# Reshaping a nanobody against an ATPase

The target is an ATPase, or possibly one domain of it: MTKVAVLGEPIRTAGYGLAGITLLAATTAEEVRRQWRELPADVGIVLLTPAAAEALGPLDISQVLTVVLPP

The starting nanobody, numbered sequentially along its chain, is: EVQLVESGGGLVKPGGSLRLSCAASGRTSSITILAWFRQAPGKEREFVSAILWDGEIKYADSVKGRFTISRDNAKNSLYLQMNSLRAEDTAVYYCAAFEIDDDDDEISINEYWGQGTLVTVSS

Predicted complex (target, then binder):
């Protein structure tokens, strides 16, 4: 089993910590980028809210599967 | 409720090729992502390749150009063709399936994993 994280605004993401999903709360683009830079090494999948995906832009190098959630 | 069974692992010399297969059974209609992950001894499990719900295919940078993911919907099977293998590719390879549901702003995820198949690349 790999660790799954969700990155994005807290209103969208807050309940998922109870399901074993690591919550990476970020509301602004700068917070999103900081959370991404500090991503724990054991996270294999990151679910991104659409706003978080826009803040990160294209990801050139990744050993992490990123998936943008529907609006 | 989804079962995944990997096959095709083995011992191969550097530069060689292997093809991994993953047979899926059970309630597969709600699966949104099919993927391969791998785990080398002493390391965290890492992403290798995936096919998303819209048909988009993703690869980890370390395998781009060498590995090819494919699926056969009629057989409920996922494949990984691995070419130009290196010692660094030595790992247990896992087939994974994910149900991701974000209707009405609720996010839920179910993960299904196979037992893994060992790939050893050794001179």
């Amino acid at each position: 089993m790999t660790k799954v994280a969700v990155l994005g605004e807290p209103i969208r993401t807050a309940g998922y910590g109870l399901a074993g999903i690591t919550l990476l709360a970020a509301t602004t683009a700068e917070e999103v980028r900081r959370q991404w830079r500090e991503l724990p090494a054991d996270v294999g999948i990151v679910l991104l809210t659409p706003a978080a995906a826009e803040a990160l832009g294209p990801l050139d190098i990744s050993q992490v599967l990123t998936v943008v959630l529907p609006p | 409720e989804v079962q995944l069974v990997e096959s095709g692992g083995g011992l191969v010399k550097p530069g060689g090729s292997l093809r991994l297969s993953c047979a899926a059974s059970g309630r597969t209609s709600s699966i949104t992502i099919l993927a391969w992950f791998r785990q080398a001894p002493g390391k965290e499990r890492e992403f290798v390749s995936a096919i998303l719900w819209d048909g988009e295919i993703k690869y980890a940078d370390s395998v781009k150009g060498r590995f090819t993911i494919s699926r056969d919907n009629a057989k409920n099977s996922l494949y990984l063709q691995m070419n130009s293998l290196r010692a660094e590719d030595t790992a247990v390879y896992y087939c994974a399936a994910f149900e991701i549901d974000d209707d009405d702003d609720e996010i839920s995820i179910n993960e299904y994993w196979g037992q893994g198949t060992l790939v050893t690349v050794s001179s």

All structures and outcomes described here are computed predictions, and none has been measured.

## CDR3 and the target's loops

The first mutant carries D102Y and I107L, both in CDR3. Binder D102 only grazes target L69 and P70, while I107 rests on target Y16 and L69. The sequence containing these edits is predicted to bind far more tightly than the starting design.

Y102 now packs against target L69 and P70. L107 settles against target I11 and L47, and its backbone hydrogen-bonds to that of target R12 and A14. Elsewhere, binder E106 gains contact with target A14, K58 loses one hydrogen bond to target T66, and D61 leaves target I61. An aromatic ring probably suits this nonpolar patch better than a carboxylate, and leucine may seat the loop better, but neither edit is tested alone. This mutant becomes the current lead.

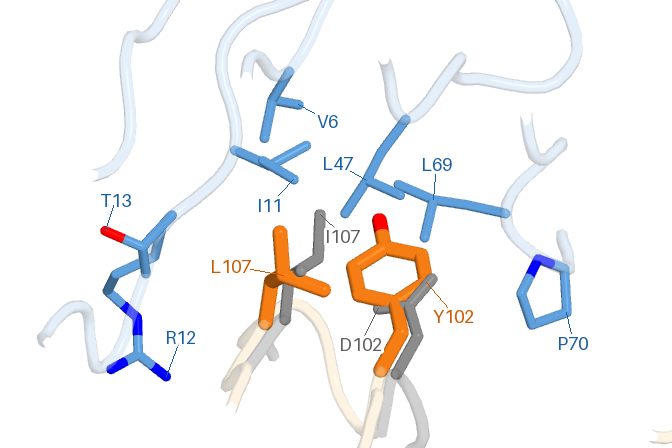
D102Y and I107L near target I11, R12, L47, L69 and P70, with old side chains gray, new ones orange and target residues blue. In every panel, a dashed line is a polar contact in that particular model; the text goes by what most predictions agree on, which may be fewer bonds.

The next mutant combines Y102R with N110K. Y102 lies against target L69 and P70, while N110 has no stable partner. For binding to the target, the pair is predicted to be neutral. R102 hydrogen-bonds to the backbone of target P70, and binder L107 trades target L47 for V6 and L69. The new bond may offset the lost ring packing. Neither edit is kept.

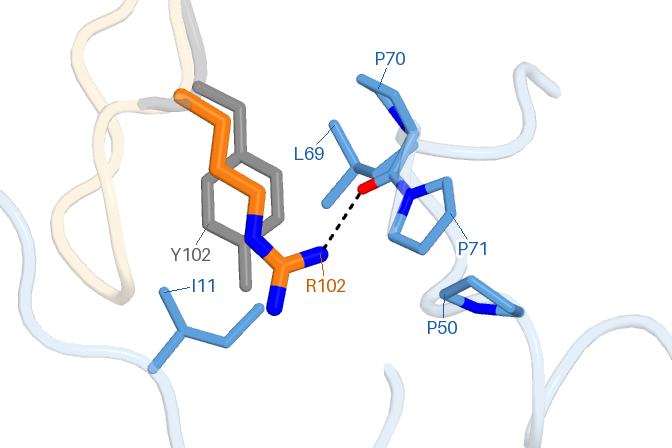
Y102R beside target I11, L69 and P70.

E106L and E111V replace two glutamates: E106 leans on target R12 and A14, and E111 skims target T2 and V4. With these edits, the modelled binder appears to bind about as tightly as the current lead, which stays. L106 adds target T13, while V111 only brushes target V4, so the extra nonpolar surface probably finds little to bury itself against.

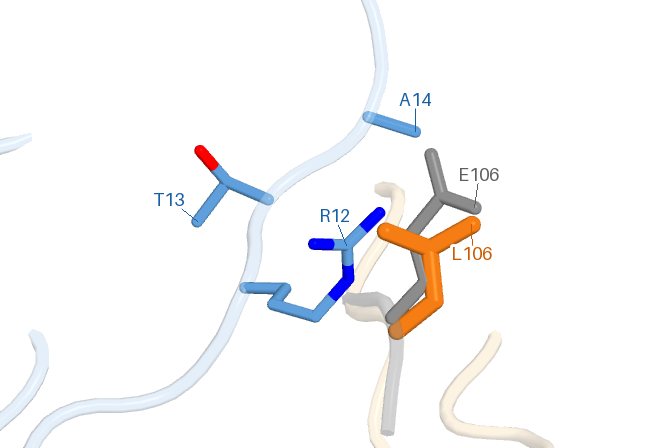
E106L beside target R12, T13 and A14.

Y59N alters a CDR2 residue with no lasting target contact, and its companion D105Y alters one that lightly touches target R12. Compared with the current lead, the predicted outcome is a wash. N59 remains unengaged and Y105 merely grazes target R12 and P71, which may explain the indifference. Added contacts from binder E46 to target Q63 and K58 to target L65 bring no evident benefit, and the edits are dropped.

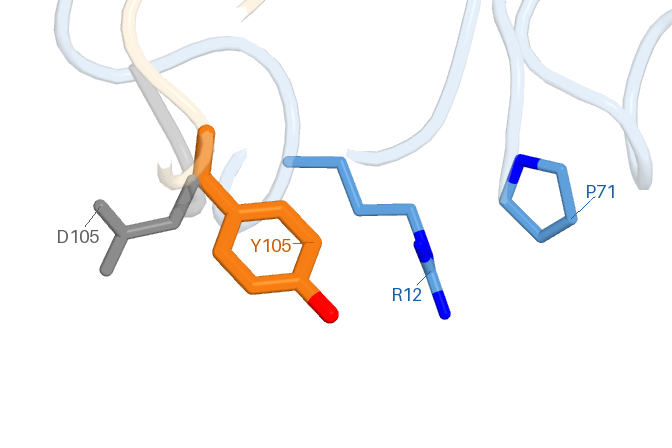
D105Y near target R12 and P71.

## CDR2, CDR3 and the target's strands

A50G and L107G remove two side chains. A50 touches target L65, and L107 sits against target I11 and L47. The complex with this mutant is predicted to hold far less tightly than the current lead's. The binder can no longer be placed reliably, so new contacts cannot be read. Lost packing and a floppier backbone are plausible causes at either site.

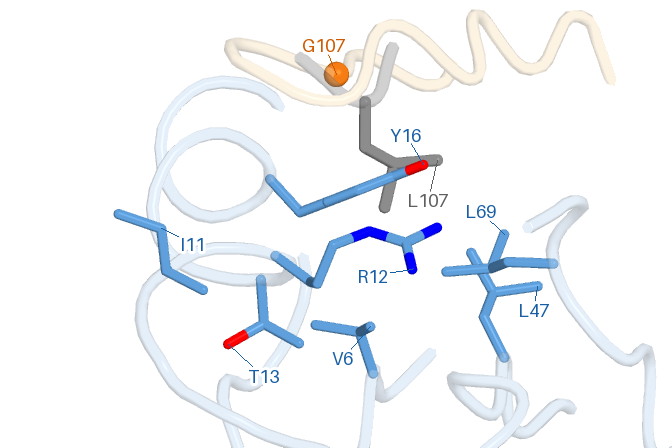
L107G among target V6, I11, R12, L47 and L69.

Back on the current lead, K58S is paired with N110E. K58 hydrogen-bonds to the backbone of target T66, whereas N110 has no regular contact. The sequence containing both edits is predicted to bind more loosely. S58 only brushes target L65, and E110 grazes target Y16. Binder E46 gains target Q63 and D105 forms a backbone hydrogen bond with target R12, without making up the difference. Serine is probably too short to replace lysine's bond, though the added negative charge may also matter.

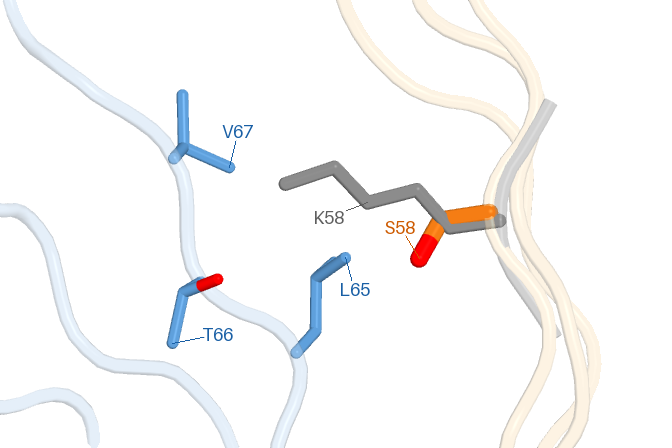
K58S beside target L65, T66 and V67.

A50I and N110Y enlarge the alanine that meets target L65 and the unengaged asparagine. For binding, the pair is predicted to be strongly detrimental. No dependable bound arrangement emerges. Since both glycine and isoleucine at binder position 50 accompany large losses, alanine may be a close fit, but each comes with a second edit that could be responsible.

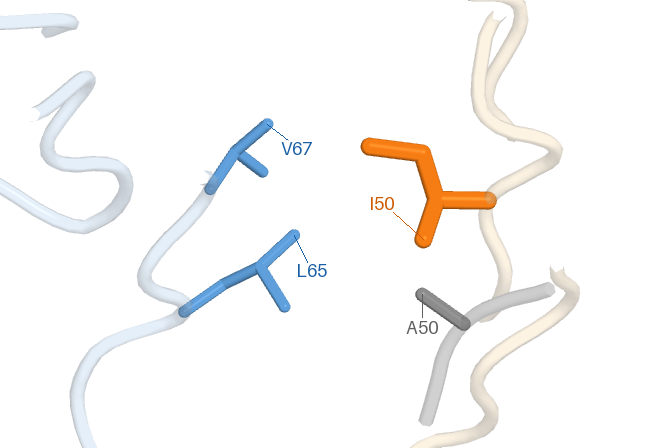
A50I beside target L65 and V67.

L107W and S108L change neighbours in CDR3. L107 contacts target I11 and L47, and S108 just reaches target A14. With these edits, the modelled binder appears to bind far less tightly, and its position becomes uncertain. Tryptophan may be too bulky for the space leucine fills, although S108L could contribute.

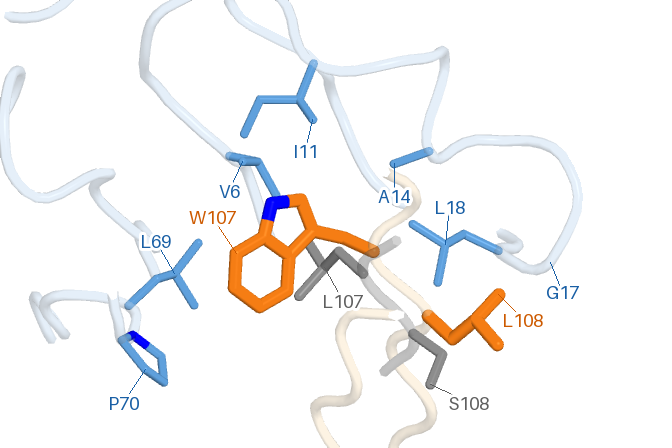
L107W and S108L near target V6, I11, A14 and L69.

Y59S and S108I revisit the tyrosine that lacks a steady partner and the serine that skims target A14. Against the current lead, the computed outcome is a wash. S59 stays unengaged and I108 rests on target G15. Binder K58, D105 and L107 also gain contacts, with target L65, R12 and V6 respectively. Position 108 seems to tolerate a larger side chain, which points toward L107W as the previous mutant's problem. The current lead is unchanged.

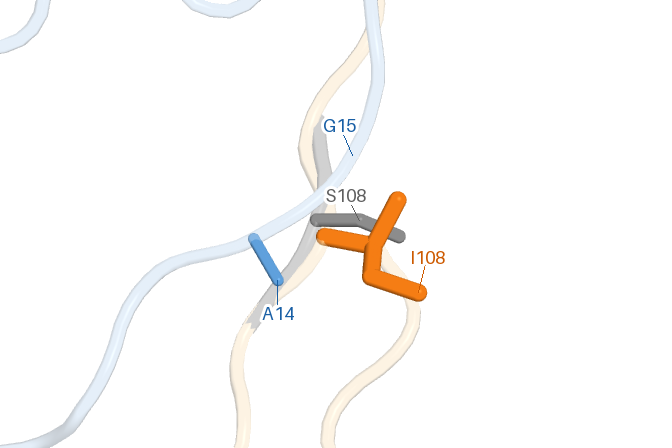
S108I beside target A14 and G15.

L107D and I109E put carboxylates where L107 meets target I11 and L47, and I109 meets target I21 and L47. The resulting complex is predicted to be far weaker than the current lead's, with no trustworthy geometry. Burying charges against these hydrocarbon side chains would strip away their water without supplying a partner, which probably explains the loss.

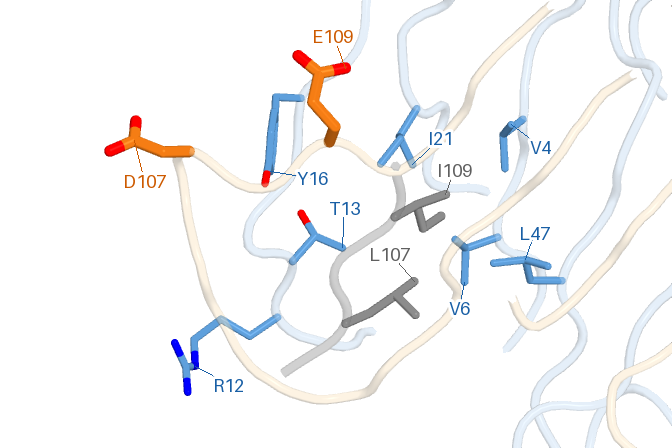
L107D and I109E, laid onto the current lead's pose, near target V4, V6, I21 and L47.

## CDR3's flanks and the target's N-terminal region

D104G and E106A remove two negative charges. D104 grazes target R12, and E106 lies against target R12 and A14. The sequence containing them is predicted to bind with essentially unchanged tightness and is not kept. G104 has no persistent contact, A106 still meets target R12, and binder L107 adds target V6. Neither acidic side chain seems essential.

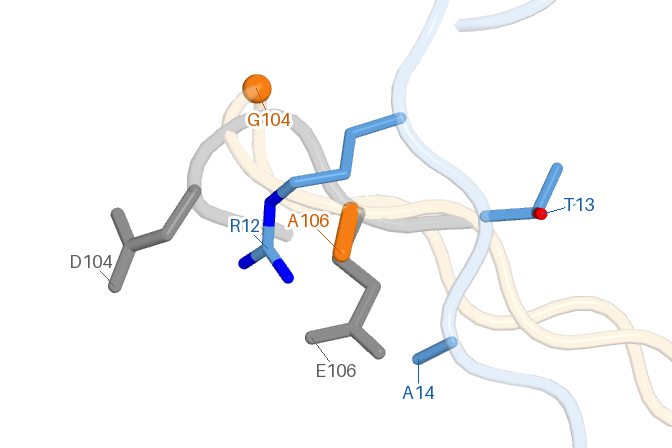
D104G and E106A near target R12, T13 and A14.

D104G returns, now with E111Q. D104 is only lightly in touch with target R12, as E111 is with target T2 and V4. For binding, this pair is predicted to be beneficial. G104 again has no steady partner, but Q111 packs against target M1 and T2 and hydrogen-bonds to the T2 backbone. Glutamine's amide can donate a hydrogen bond, unlike glutamate or the valine tried earlier. That makes E111Q the likelier contributor, though it is never tested alone. Both edits enter the current lead.

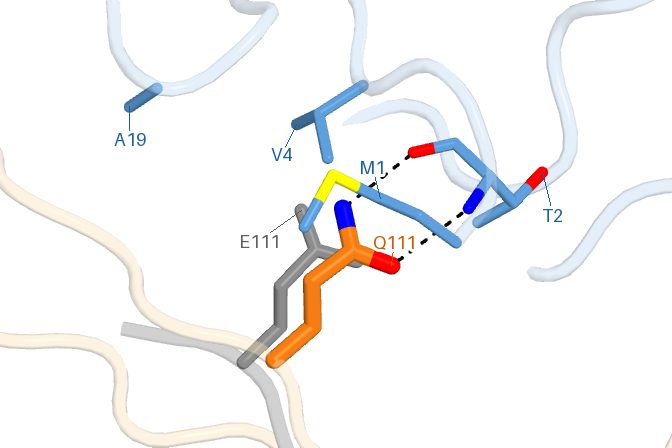
E111Q beside target M1, T2 and V4.

S108N and I109V are made on this new background, where S108 skims target A14 and I109 contacts target V4 and I21. With them, the modelled binder appears to bind just as tightly. N108 rests on target A14 and V109 keeps both partners, suggesting that a smaller nonpolar residue suffices. Neither edit is carried forward.

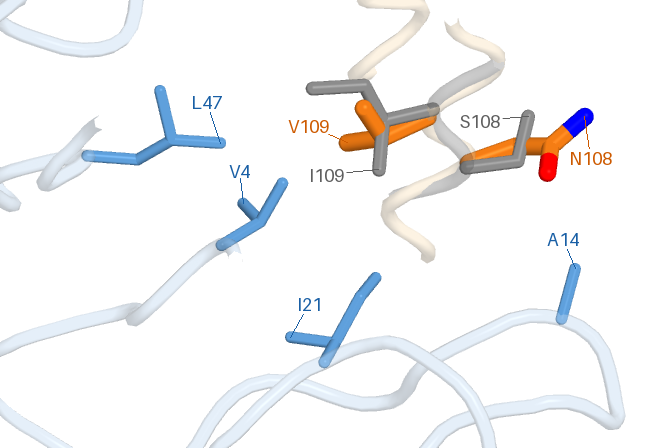
S108N and I109V near target V4, A14, I21 and L47.

## CDR2 and CDR3 from base to tip

K58E reverses the charge of the lysine bonded to the backbone of target T66, while F98T replaces a ring lying on target T2. Relative to the current lead, the predicted outcome is a large loss. No reliable complex is available to inspect. Glutamate cannot donate lysine's hydrogen bond, and threonine covers less surface than phenylalanine, so either edit could be the cause.

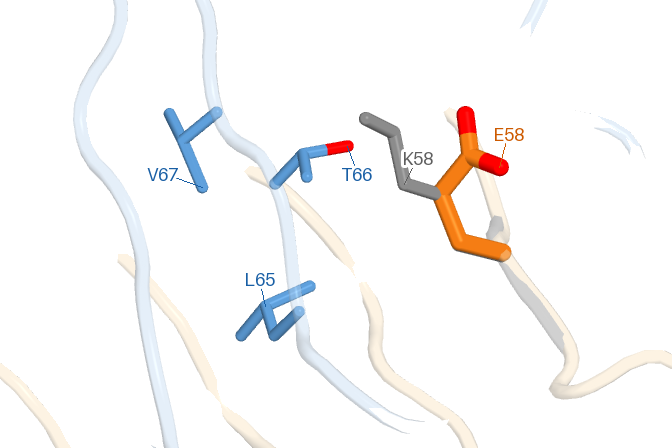
K58E, laid onto the current lead's pose, beside target L65, T66 and V67.

D105G is combined with I109V. In the current lead, D105 forms a salt bridge with target R12, and I109 touches target V4 and I21. The mutant complex is expected to hold about as tightly as the current lead's. G105 only grazes target R12, and V109 retains target I21. The salt bridge may be worth little, as is common for charge pairs exposed to water. The edits are set aside.

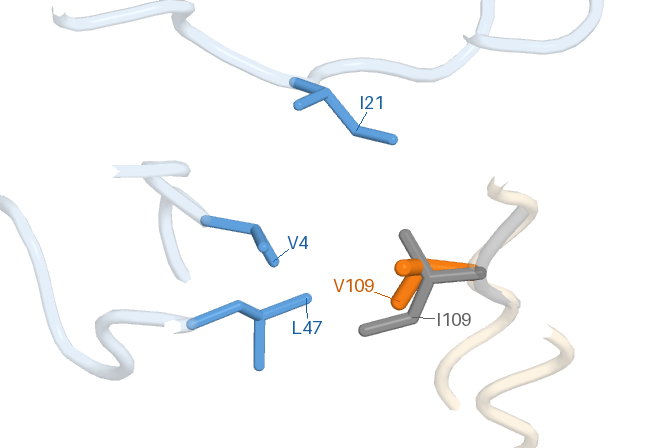
I109V beside target V4, I21 and L47.

F98K and E106W change the ring on target T2 and the glutamate now lying against target T13 and A14. The sequence containing them is predicted to bind far more loosely, and cannot be placed with confidence. Both mutants lacking F98 fare badly, hinting that its ring supports the interface or the base of CDR3, although a bulky W106 could also interfere.

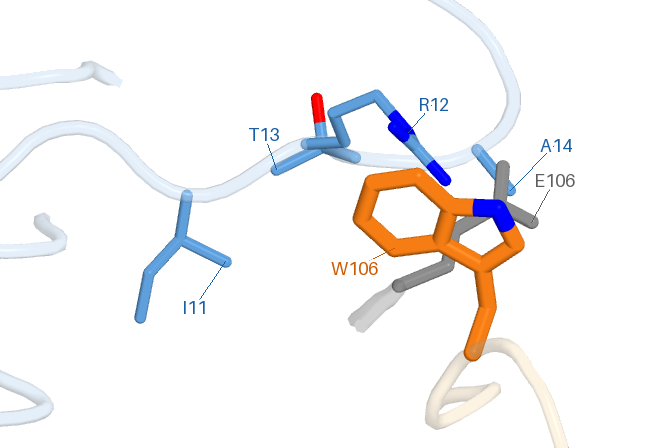
E106W, laid onto the current lead's pose, near target I11, R12, T13 and A14.

I100V trims a residue that barely reaches target L47 and L69, and E106M replaces the glutamate on target T13 and A14. For binding, the pair is predicted to be neutral, and the current lead stays. V100 keeps the same faint contacts, while M106 and binder D105 both rest on target R12. As with leucine and alanine earlier, position 106 seems not to need its charge.

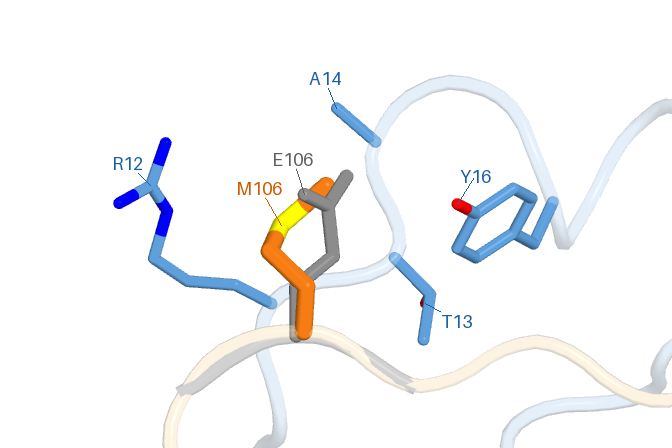
E106M beside target R12, T13, A14 and Y16.

D105I and L107E replace the aspartate paired with target R12 and the leucine seated on target I11 and L47. With these edits, the modelled binder appears to bind less tightly. I105 has no stable contact, and E107 shifts to target G15 and Y16, giving up the backbone bonds to target R12 and A14. Binder Y102 also loses target I11, and E106 loses target A14. Since the salt bridge seemed dispensable earlier, the likelier cause is a charge at position 107 avoiding the nonpolar site.

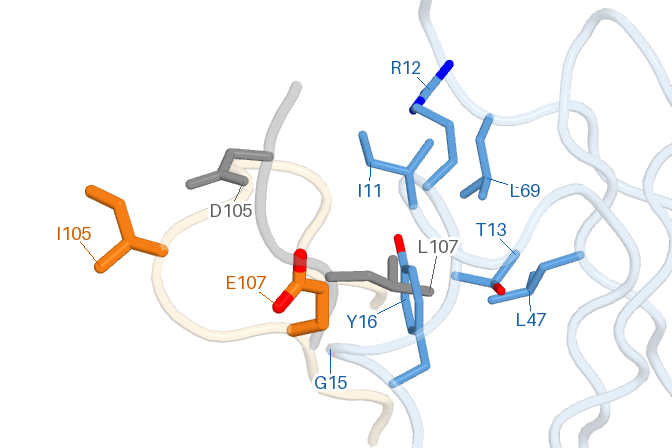
D105I and L107E near target I11, R12, G15, Y16 and L47.

## The whole interface

The best design overall carries D102Y, D104G, I107L and E111Q: EVQLVESGGGLVKPGGSLRLSCAASGRTSSITILAWFRQAPGKEREFVSAILWDGEIKYADSVKGRFTISRDNAKNSLYLQMNSLRAEDTAVYYCAAFEIDYDGDELSINQYWGQGTLVTVSS

It is predicted to bind far more tightly than the starting design, with moderate confidence in the modelled interface.

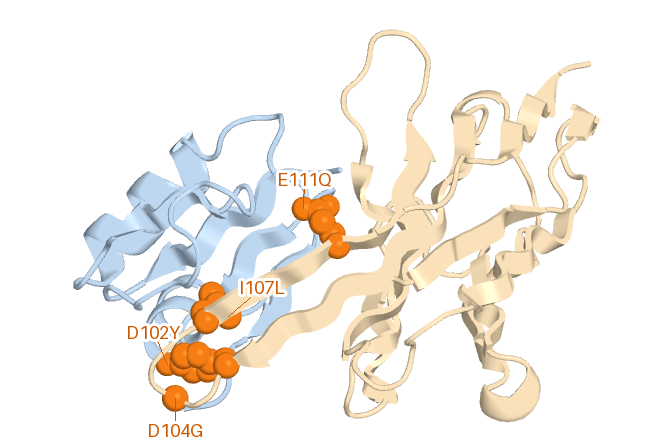
The final complex, with the target pale blue, the binder pale orange and side chains that differ from the start as orange spheres.

The predictions favor a CDR3 that covers the target's nonpolar surface. That means leucine at 107 against target I11 and L47, with backbone bonds to target R12 and A14, and isoleucine or valine at 109 against target I21. Tyrosine at 102 covers target L69 and P70, though arginine appears comparable. Glutamine at 111 offers a hydrogen bond to the backbone of target T2.

On the evidence of paired edits, the predictions also favor keeping a small A50 against target L65, K58 as a donor to target T66, and an aromatic F98. Framework residues including F37, F47 and W113 make contacts too, but are untested. Binder positions 59, 104, 105, 106 and 108 accept several substitutions with little predicted effect. The changes to avoid are acidic residues in the nonpolar site around 107 and 109, and probably either glycine or a very bulky ring at 107.